Editing an antibody Fv against an anaerobic dehydrogenase, one step at a time

The target is an anaerobic dehydrogenase, or possibly just one domain of it. The binder is an antibody Fv, a heavy variable domain (VH) paired with a light one (VL). Every structure and every verdict below is computed, not measured, so whether any of these designs really binds is unknown.

Target sequence: MAEFTKVSKVLLESNGIYFIECPGCKTLHPLHVGQHHKVRWDFDGNLEKPTFSPSLMVNGGHSSQCHSFIRNGQIQFLSDCHHALAGQTVDLPEVEEL

Starting binder, VH and VL: VH: EVQLQESGPSLVKPSQTLSLTCSVTGDVDEYEVWSWIRKFPGNKLEYMGYINFKGKTYYHPSLKSRISITRDTSKNQYYLQLNSVTTEDTATYYCASELKMVWGAGTTVTVSS VL: DIVLTQSPATLSVTPGDSVSLSCRASQSLGFSLHWYQQKSHESPRLLIKYVFLRKSGIPSRFSGSGSGTDFTLSINSVETEDFGMYFCQQTGQYPETFGGGTKLEIK

Folding the sequences together gives this model.
Amino acid sequence: MAEFTKVSKVLLESNGIYFIECPGCKTLHPLHVGQHHKVRWDFDGNLEKPTFSPSLMVNGGHSSQCHSFIRNGQIQFLSDCHHALAGQTVDLPEVEEL
Amino acid sequence: EVQLQESGPSLVKPSQTLSLTCSVTGDVDEYEVWSWIRKFPGNKLEYMGYINFKGKTYYHPSLKSRISITRDTSKNQYYLQLNSVTTEDTATYYCASELKMVWGAGTTVTVSS
Amino acid sequence: DIVLTQSPATLSVTPGDSVSLSCRASQSLGFSLHWYQQKSHESPRLLIKYVFLRKSGIPSRFSGSGSGTDFTLSINSVETEDFGMYFCQQTGQYPETFGGGTKLEIK
């Protein structure tokens, strides 16, 4: 349903969770920033060129592993990613309008 | 906008090499990833593989011994080679931009004596 | 490989009907599920990416939903231009795979 809000050109938000498009995995990655989550990221508040800390690991140890830093509106893929953009830094994709 | 156009022979004999070209025009991202997909008679789709902007490739395991994806970035052209074809390789072949999720119109290749 | 099973194989409707097309995955996909339309002799056209995000320029009568292994493309009030093939794609694991398609045809 329409529980998602586009909060910038590169960020979606739902229930206090931010989401980015991952151009390497071709999916959305969640980033929890709320104080009530045990696993959370520090967010610099820059909606247009976001930084989240620390790194993001999705599907660690699996064939679909994606490991990245999100800094100043870019996604920096580490070399241990299992996709076409491993080891590369690219701009966060602009999300489609809802 | 990006446009993709596949070209190559429409008829290839068994045991020969199928060679196709993807010509790309329009706004092409430096870090784009280009893939080949084919659609068999009966509408089954198969992802064949990709080449990224640094020339790294991925090939479907069932094709790995026969497939080669290459590029000429100065011409914005991406190439598919499939060796030792059989009639089971008869399909419509598409190239696609992975990041933009845009496909070409496809080119139909028949493998027959 | 992740298997995508689409149902029904053919869906016969009258313009103005509302329909739902199913795509079921052999394992959980998260947001890695996308929907395409393909008319005869045309490029596949992306309709919905990441389960629910409608591609710019796609009419609002198209919507996507689902989670886990069960996904749905909904067309509210089918128009004559909507007849054709619809297929889902997963990008959660290589090789990427596709559903077998649903043919939407005029009754």

Residues are numbered sequentially along each chain, not by an antibody scheme. Edits are tried in turn on the best design so far, and an edit is kept only if the prediction improves.

The site on the target mixes three kinds of surface. There is a greasy patch (F4, L12, F19, L28, L98), an acidic stretch (E21 and the tail E94 to E97), and a flatter area around H83, A84, L85, Q88 and V90. K26 adds a lone positive charge. In the starting model VL covers most of the greasy and acidic surface, while VH sits over A84 and its neighbors and reaches K26 through E98.

1. In terms of binding the target, VH K54->S with VL Y50->I presumably makes the binder on par with the best design so far, so neither edit is kept. VH K54 rests against target Q88, and S54 has no lasting contact. VL Y50 hydrogen-bonds to target E21 and lies against E21, K26, T27 and L28; I50 keeps that packing but cannot make the hydrogen bond. Nearby, VL F31 loses its packing on the target, while VH Y31 gains Q88 and VH L99 gains L85. The preserved packing at VL 50 may be what holds the mutant level.

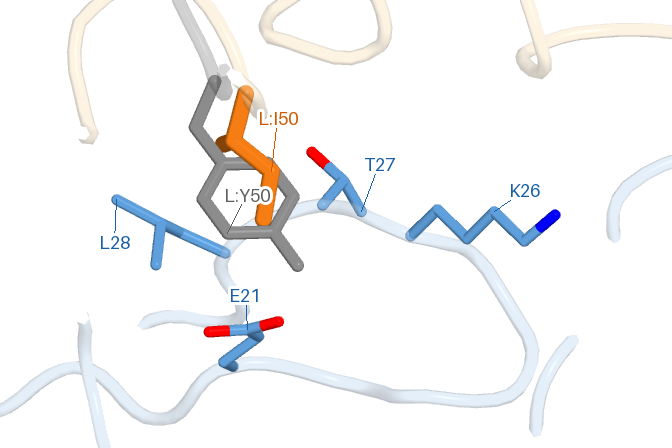
VL Y50->I, with the old side chain gray, the new one orange and target residues E21, K26, T27 and L28 blue. Here and below, any dashes link polar atoms that lie close in one sampled model; the description keeps to bonds found in a majority of the models.

2. Mutant: VH Y50->T with VL S32->E; predicted class: strongly affinity-reducing. The best design so far stands. VH Y50 packs on target A84 and its side chain hydrogen-bonds to the A84 backbone, while VL S32 hydrogen-bonds to T27. The model gives no trustworthy arrangement for the mutant, so its new contacts cannot be read. One plausible factor is that threonine is smaller than tyrosine and covers less of A84, but the edits are not separated.

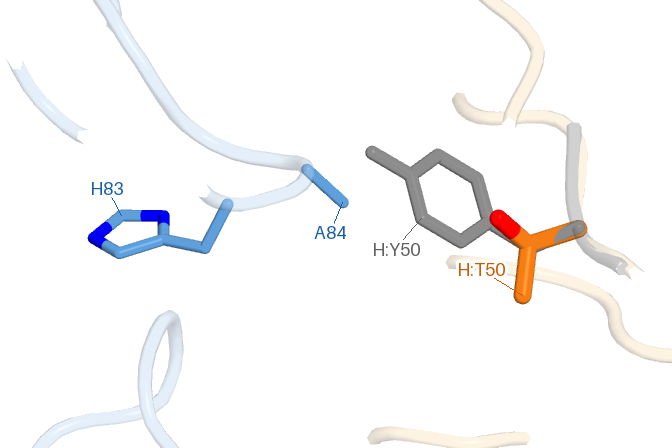
VH Y50->T laid onto the earlier design's pose, near target H83 and A84.

3. VL Y50->K with VL L53->S, and the predicted consequence for complex formation: a large loss. Neither edit is kept. VL Y50 packs across target E21, K26, T27 and L28, and VL L53 sits on L12 and L98. Again the mutant has no pose worth reading. A likely contributor is that lysine brings positive charge close to K26, while serine offers little to a greasy patch.

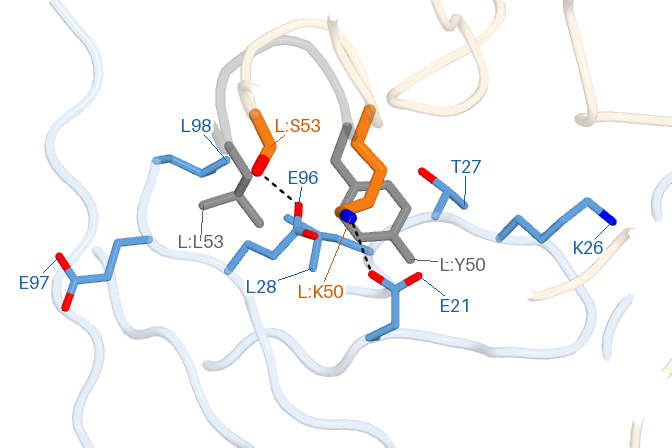
VL Y50->K and VL L53->S near target E21, K26, T27, L28, E96, E97 and L98.

4. The short version for VL L53->W: likely worse binding, so leucine stays. On paper W53 touches more, packing on target L12, V95, E96 and L98 and hydrogen-bonding to the E96 backbone. Meanwhile VH F53 loses L85 and VL K49 loses its packing on E96. The larger side chain may disturb its surroundings more than its own contacts repay.

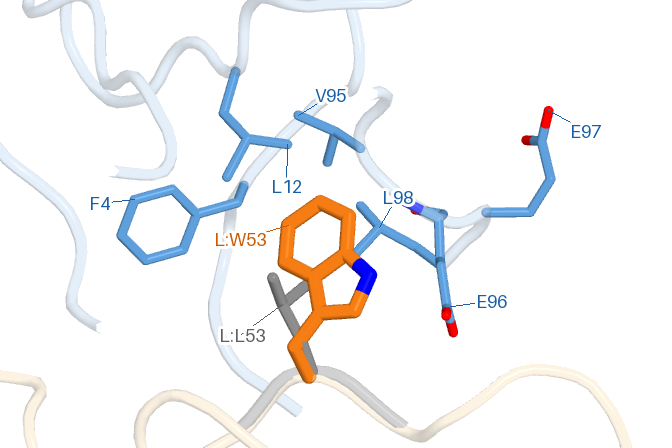
VL L53->W near target F4, L12, V95, E96, E97 and L98.

5. Once VH F53->P is made, the binder is predicted to grip the target more tightly than the best design so far, and P53 is carried forward. F53 packs on target L85 and Q88; P53 only grazes Q88. Other residues change too: VH L99 now packs on L85, and VL R54 forms a salt bridge and a backbone-to-backbone hydrogen bond with E97. VL Y50 gives up its hydrogen bond to E21. The new charge pairing with E97 may account for part of the gain.

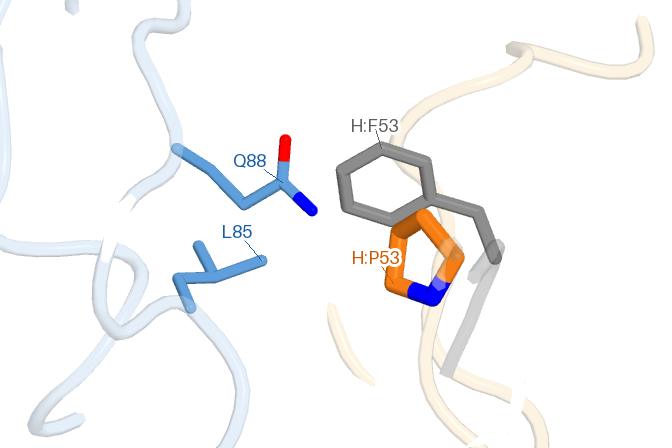
VH F53->P near target L85 and Q88.

6. The mutant with VL K55->R and VL Q93->E is modelled as associating with the target more readily than the best design so far, so both edits are carried forward. The contacts do not say why. K55 makes a salt bridge with target E96, and so does R55. Position 93 has no steady contact with the target before or after. The edits arrive together, so neither can claim the credit.

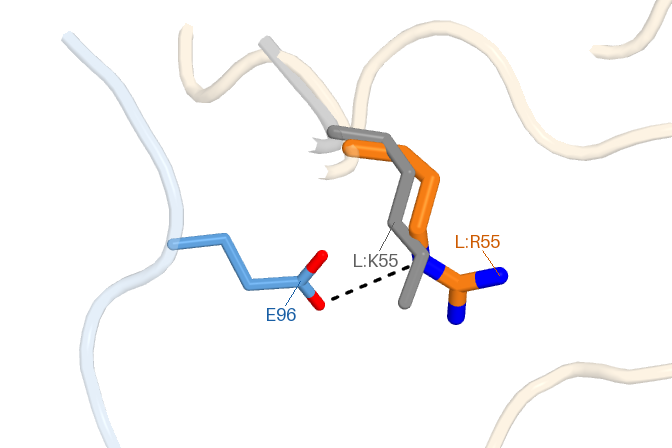
VL K55->R near target E96.

7. In terms of binding the target, VH E98->D with VL F31->S presumably makes the binder far inferior to the best design so far. Both edits are dropped. VH D98 keeps the salt bridge to target K26. VL F31 packs on F4, F19 and L28, whereas S31 keeps only L28 and adds hydrogen bonds to T27 and the L28 backbone. Losing an aromatic ring from a greasy patch is the likelier problem, though the shorter acid is not ruled out.

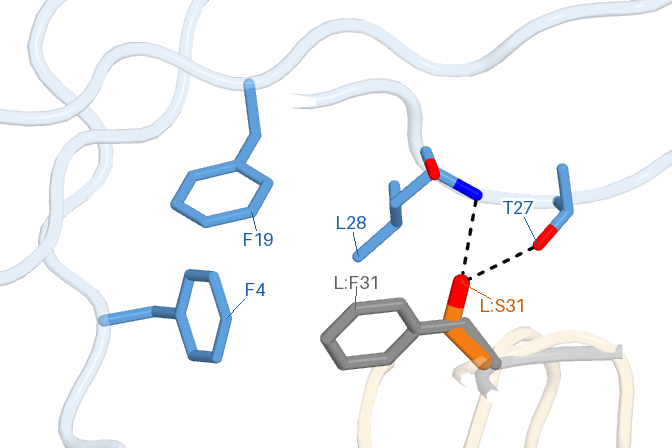
VL F31->S near target F4, F19, T27 and L28.

8. Mutant: VL G92->R with VL Y94->Q; predicted class: affinity-neutral. Neither is kept. G92 only brushes target S64, while R92 hydrogen-bonds to it. Y94 packs on H83, and Q94 finds no steady partner. VL E96 also comes to pack on K26. Gains and losses may simply offset each other.

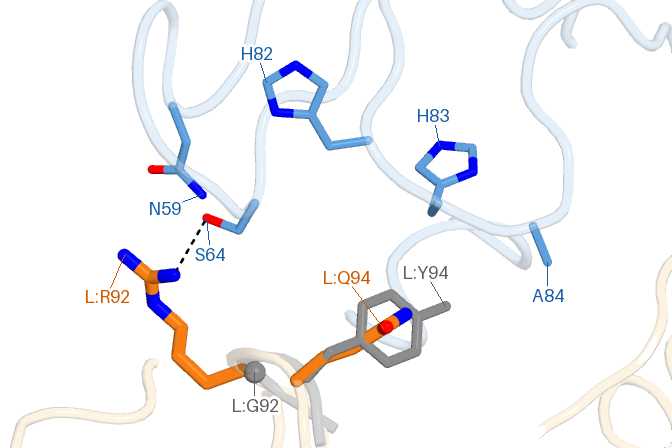
VL Y94->Q and VL G92->R near target N59, S64, H82, H83 and A84.

9. VL S56->N, and the predicted consequence for complex formation: no real difference, so serine stays. The backbone at VL 56 hydrogen-bonds to target E96 in both versions, and N56 adds some packing on E96. Since that hydrogen bond comes from the backbone, this polar-for-polar swap may have little to change.

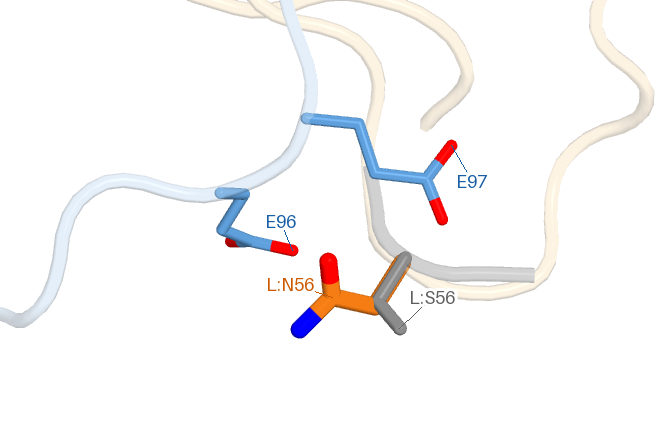
VL S56->N near target E96 and E97.

10. The short version for VL L53->F with VL G92->H: likely worse binding. The best design so far keeps leucine and glycine. L53 now packs on target L12, V95 and L98; F53 shifts to F4, L12, L28, E96 and L98. Position 92 merely grazes S64 either way. Alongside this, VL F52 loses L28 and L98, and VL R54 loses its backbone hydrogen bond with E97. The bulkier ring may be crowding F52, but the histidine is not excluded.

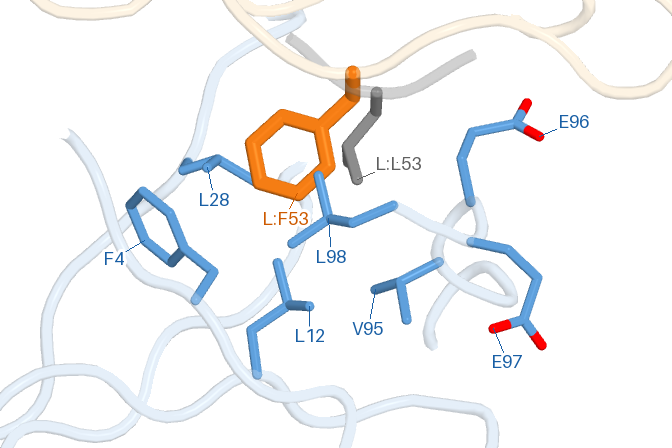
VL L53->F near target F4, L12, L28, V95, E96, E97 and L98.

11. Once VL Y50->Q and VL R54->K are made, the binder is expected to grip the target far more loosely than the best design so far does. Neither goes forward. Q50 still packs on target K26, T27 and L28 and hydrogen-bonds to the K26 backbone, but it loses E21. R54 has a salt bridge and a backbone hydrogen bond with E97, plus a side-chain hydrogen bond to the L98 backbone; K54 only skims E96 and E97. The lost anchoring on the acidic tail is a reasonable suspect, with the share of each edit unknown.

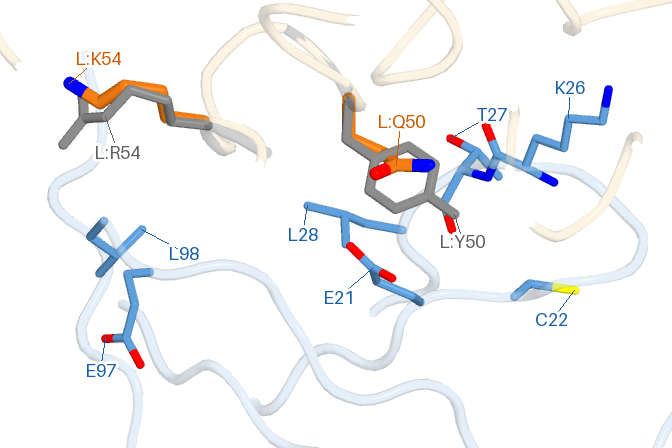
VL Y50->Q and VL R54->K near target E21, C22, K26, T27, L28, E97 and L98.

12. The mutant with VH Y31->S and VH Y50->K is modelled as associating with the target more readily than the best design so far, and both edits are carried forward. Y31 packs on target V90, while S31 makes only light contact with L85, T89 and V90. K50 still packs on A84 but loses the hydrogen bond to its backbone. Elsewhere VH Y58 gains packing on A84, VL S32 hydrogen-bonds to the K26 backbone, VL K49 packs on E21, and VL Y94 leaves H83. The improvement may come from these neighbors; which edit matters is unresolved.

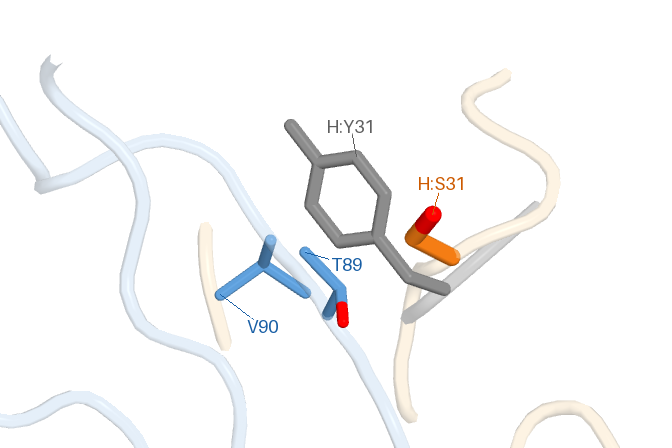
VH Y31->S near target T89 and V90.

13. In terms of binding the target, VL Y50->F presumably makes the binder on par with the best design so far, so tyrosine stays. Both side chains pack on target E21, K26, T27 and L28. The tyrosine has no hydrogen bond to the target in the current model, so removing its hydroxyl probably costs little.

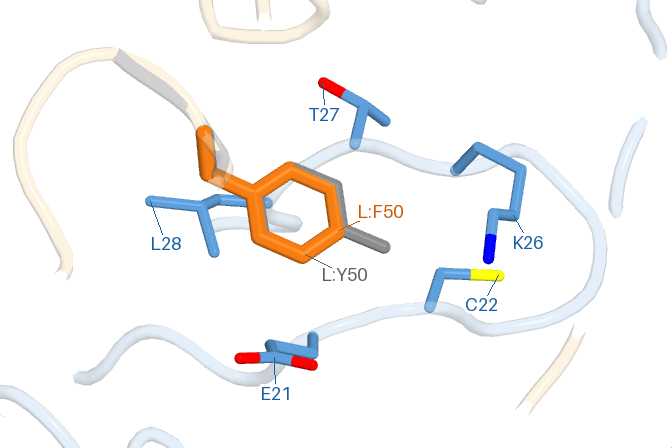
VL Y50->F near target E21, C22, K26, T27 and L28.

14. Mutant: VL S32->Y; predicted class: strongly affinity-reducing. Serine is retained. Its side chain hydrogen-bonds to target T27 and to the K26 backbone. With tyrosine, the prediction no longer settles on a dependable complex. Tyrosine is far larger than serine, and the space here may not allow it.

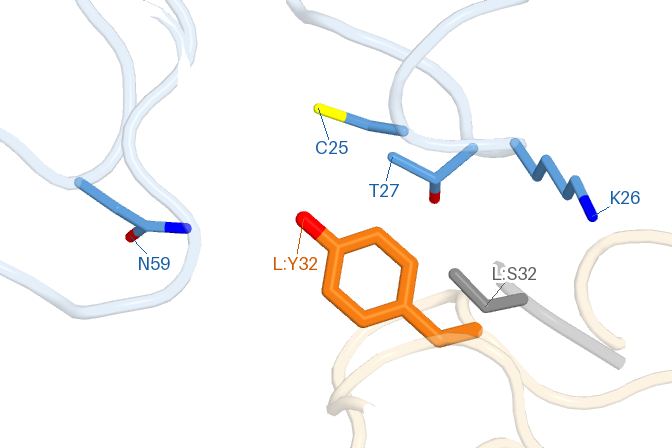
VL S32->Y near target C25, K26, T27 and N59.

15. VH N52->R with VL S32->V, and the predicted consequence for complex formation: a large loss. Both are rejected. VH N52 packs on target A84 and hydrogen-bonds to its backbone, and VL S32 hydrogen-bonds to T27 and the K26 backbone. No reliable pose shows what replaces these. Valine's side chain cannot hydrogen-bond, which may be part of the trouble, but the bulky, charged arginine could matter as much.

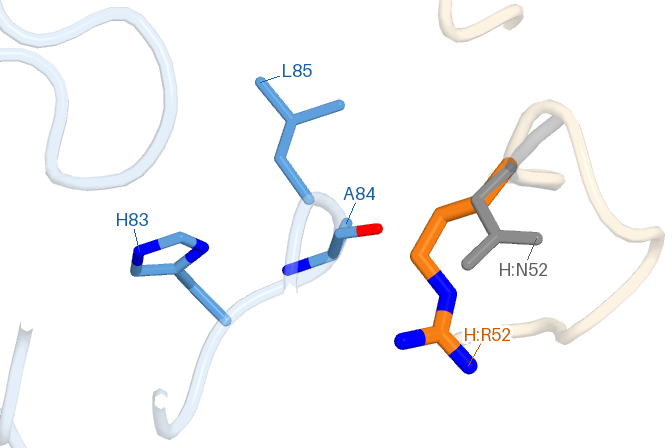
VH N52->R laid onto the earlier design's pose, near target H83, A84 and L85.

16. The short version for VH V33->T with VL R55->S: likely much worse binding. Neither edit is kept. VH V33 packs on target L85, and VL R55 holds a salt bridge with E96. The mutant's placement is too uncertain to interpret. Serine has no charge to pair with E96, a probable handicap, though the more polar threonine may also contribute.

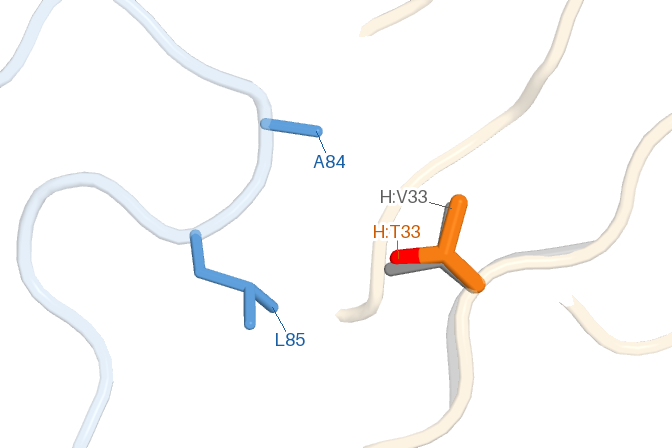
VH V33->T laid onto the earlier design's pose, near target A84 and L85.

17. Once VL L53->F and VL S56->L are made, the binder is expected to grip the target much more loosely than the best design so far does, so both are dropped. F53 trades V95 for F4, L28 and E96 while keeping L12 and L98. L56 keeps the backbone hydrogen bond to E96 but not the one from the serine side chain. VL S32 loses the K26 backbone, and VL K49 loses its packing on E21 and its hydrogen bond to the E94 backbone. A nonpolar leucine beside an acidic residue is one likely weakness, but the edits cannot be told apart.

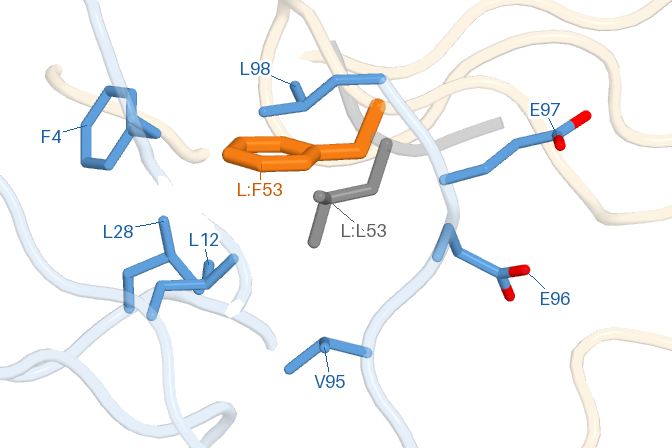
VL L53->F near target F4, L12, L28, V95, E96, E97 and L98.

18. The mutant with VL S32->N is modelled as associating with the target far less readily than the best design so far, and serine stays. N32 keeps the hydrogen bond to target T27 but loses the one to the K26 backbone. VL K49 also lets go of the E94 backbone, and the VL S56 side chain of E96. Asparagine is polar too, so its larger size may be what upsets the fit.

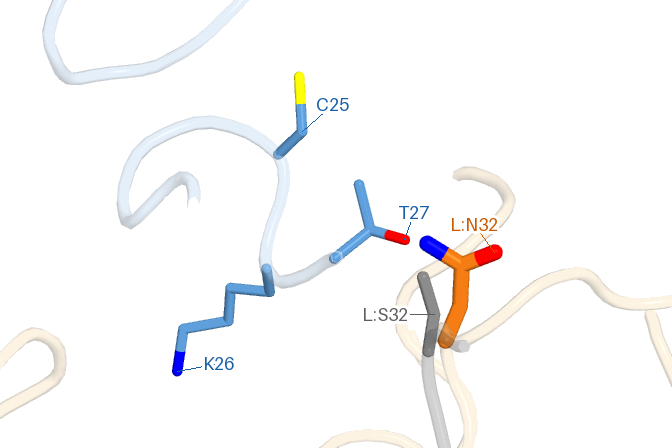
VL S32->N near target C25, K26 and T27.

The overall best is the mutant from trial 12, predicted to be far better than the start. It carries VH Y31->S, Y50->K and F53->P, and VL K55->R and Q93->E.

Final binder, VH and VL: VH: EVQLQESGPSLVKPSQTLSLTCSVTGDVDESEVWSWIRKFPGNKLEYMGKINPKGKTYYHPSLKSRISITRDTSKNQYYLQLNSVTTEDTATYYCASELKMVWGAGTTVTVSS VL: DIVLTQSPATLSVTPGDSVSLSCRASQSLGFSLHWYQQKSHESPRLLIKYVFLRRSGIPSRFSGSGSGTDFTLSINSVETEDFGMYFCQQTGEYPETFGGGTKLEIK

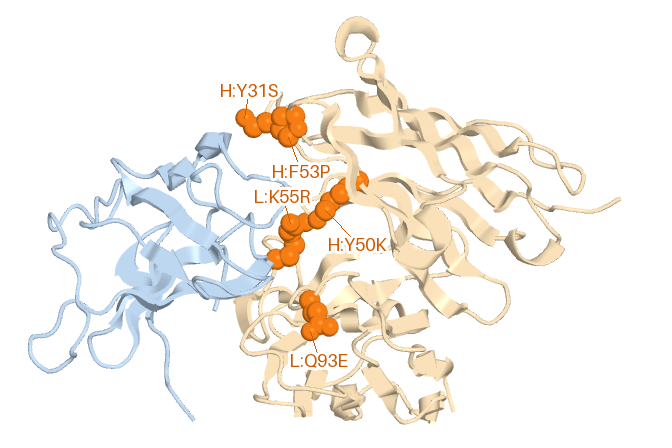
The whole final complex, with the target pale blue, the binder pale orange and the side chains that differ from the start as orange spheres.

What does this target want from a binder? The predictions favor a VL that does most of the work. At VL 32 they favor serine: every replacement tried falls far behind, and tyrosine and asparagine do so on their own. At VL 50 they favor a flat or greasy side chain, since phenylalanine holds level alone and isoleucine does so in a pair, while the pairs with lysine or glutamine fare badly. At VL 53 leucine suits the patch around L12 and L98; tryptophan alone is worse, and phenylalanine disappoints in both its pairings. An aromatic at VL 31 looks valuable beside F4 and F19, on the evidence of one paired trial.

Against the acidic tail, the predictions favor positive charge at VL 49, 54 and 55, though 49 was never edited and 54 and 55 were changed only in pairs. VL 56 tolerates asparagine, while leucine there is suspect.

On VH, proline at 53 is the one clear gain from a single edit. Lysine at 50 and serine at 31 help as a pair. Asparagine at 52 and valine at 33 are best left alone for now, as their replacements failed only in company. The broad cautions are to avoid bulk at VL 32 and 53, and to avoid giving up charge opposite E96 and E97.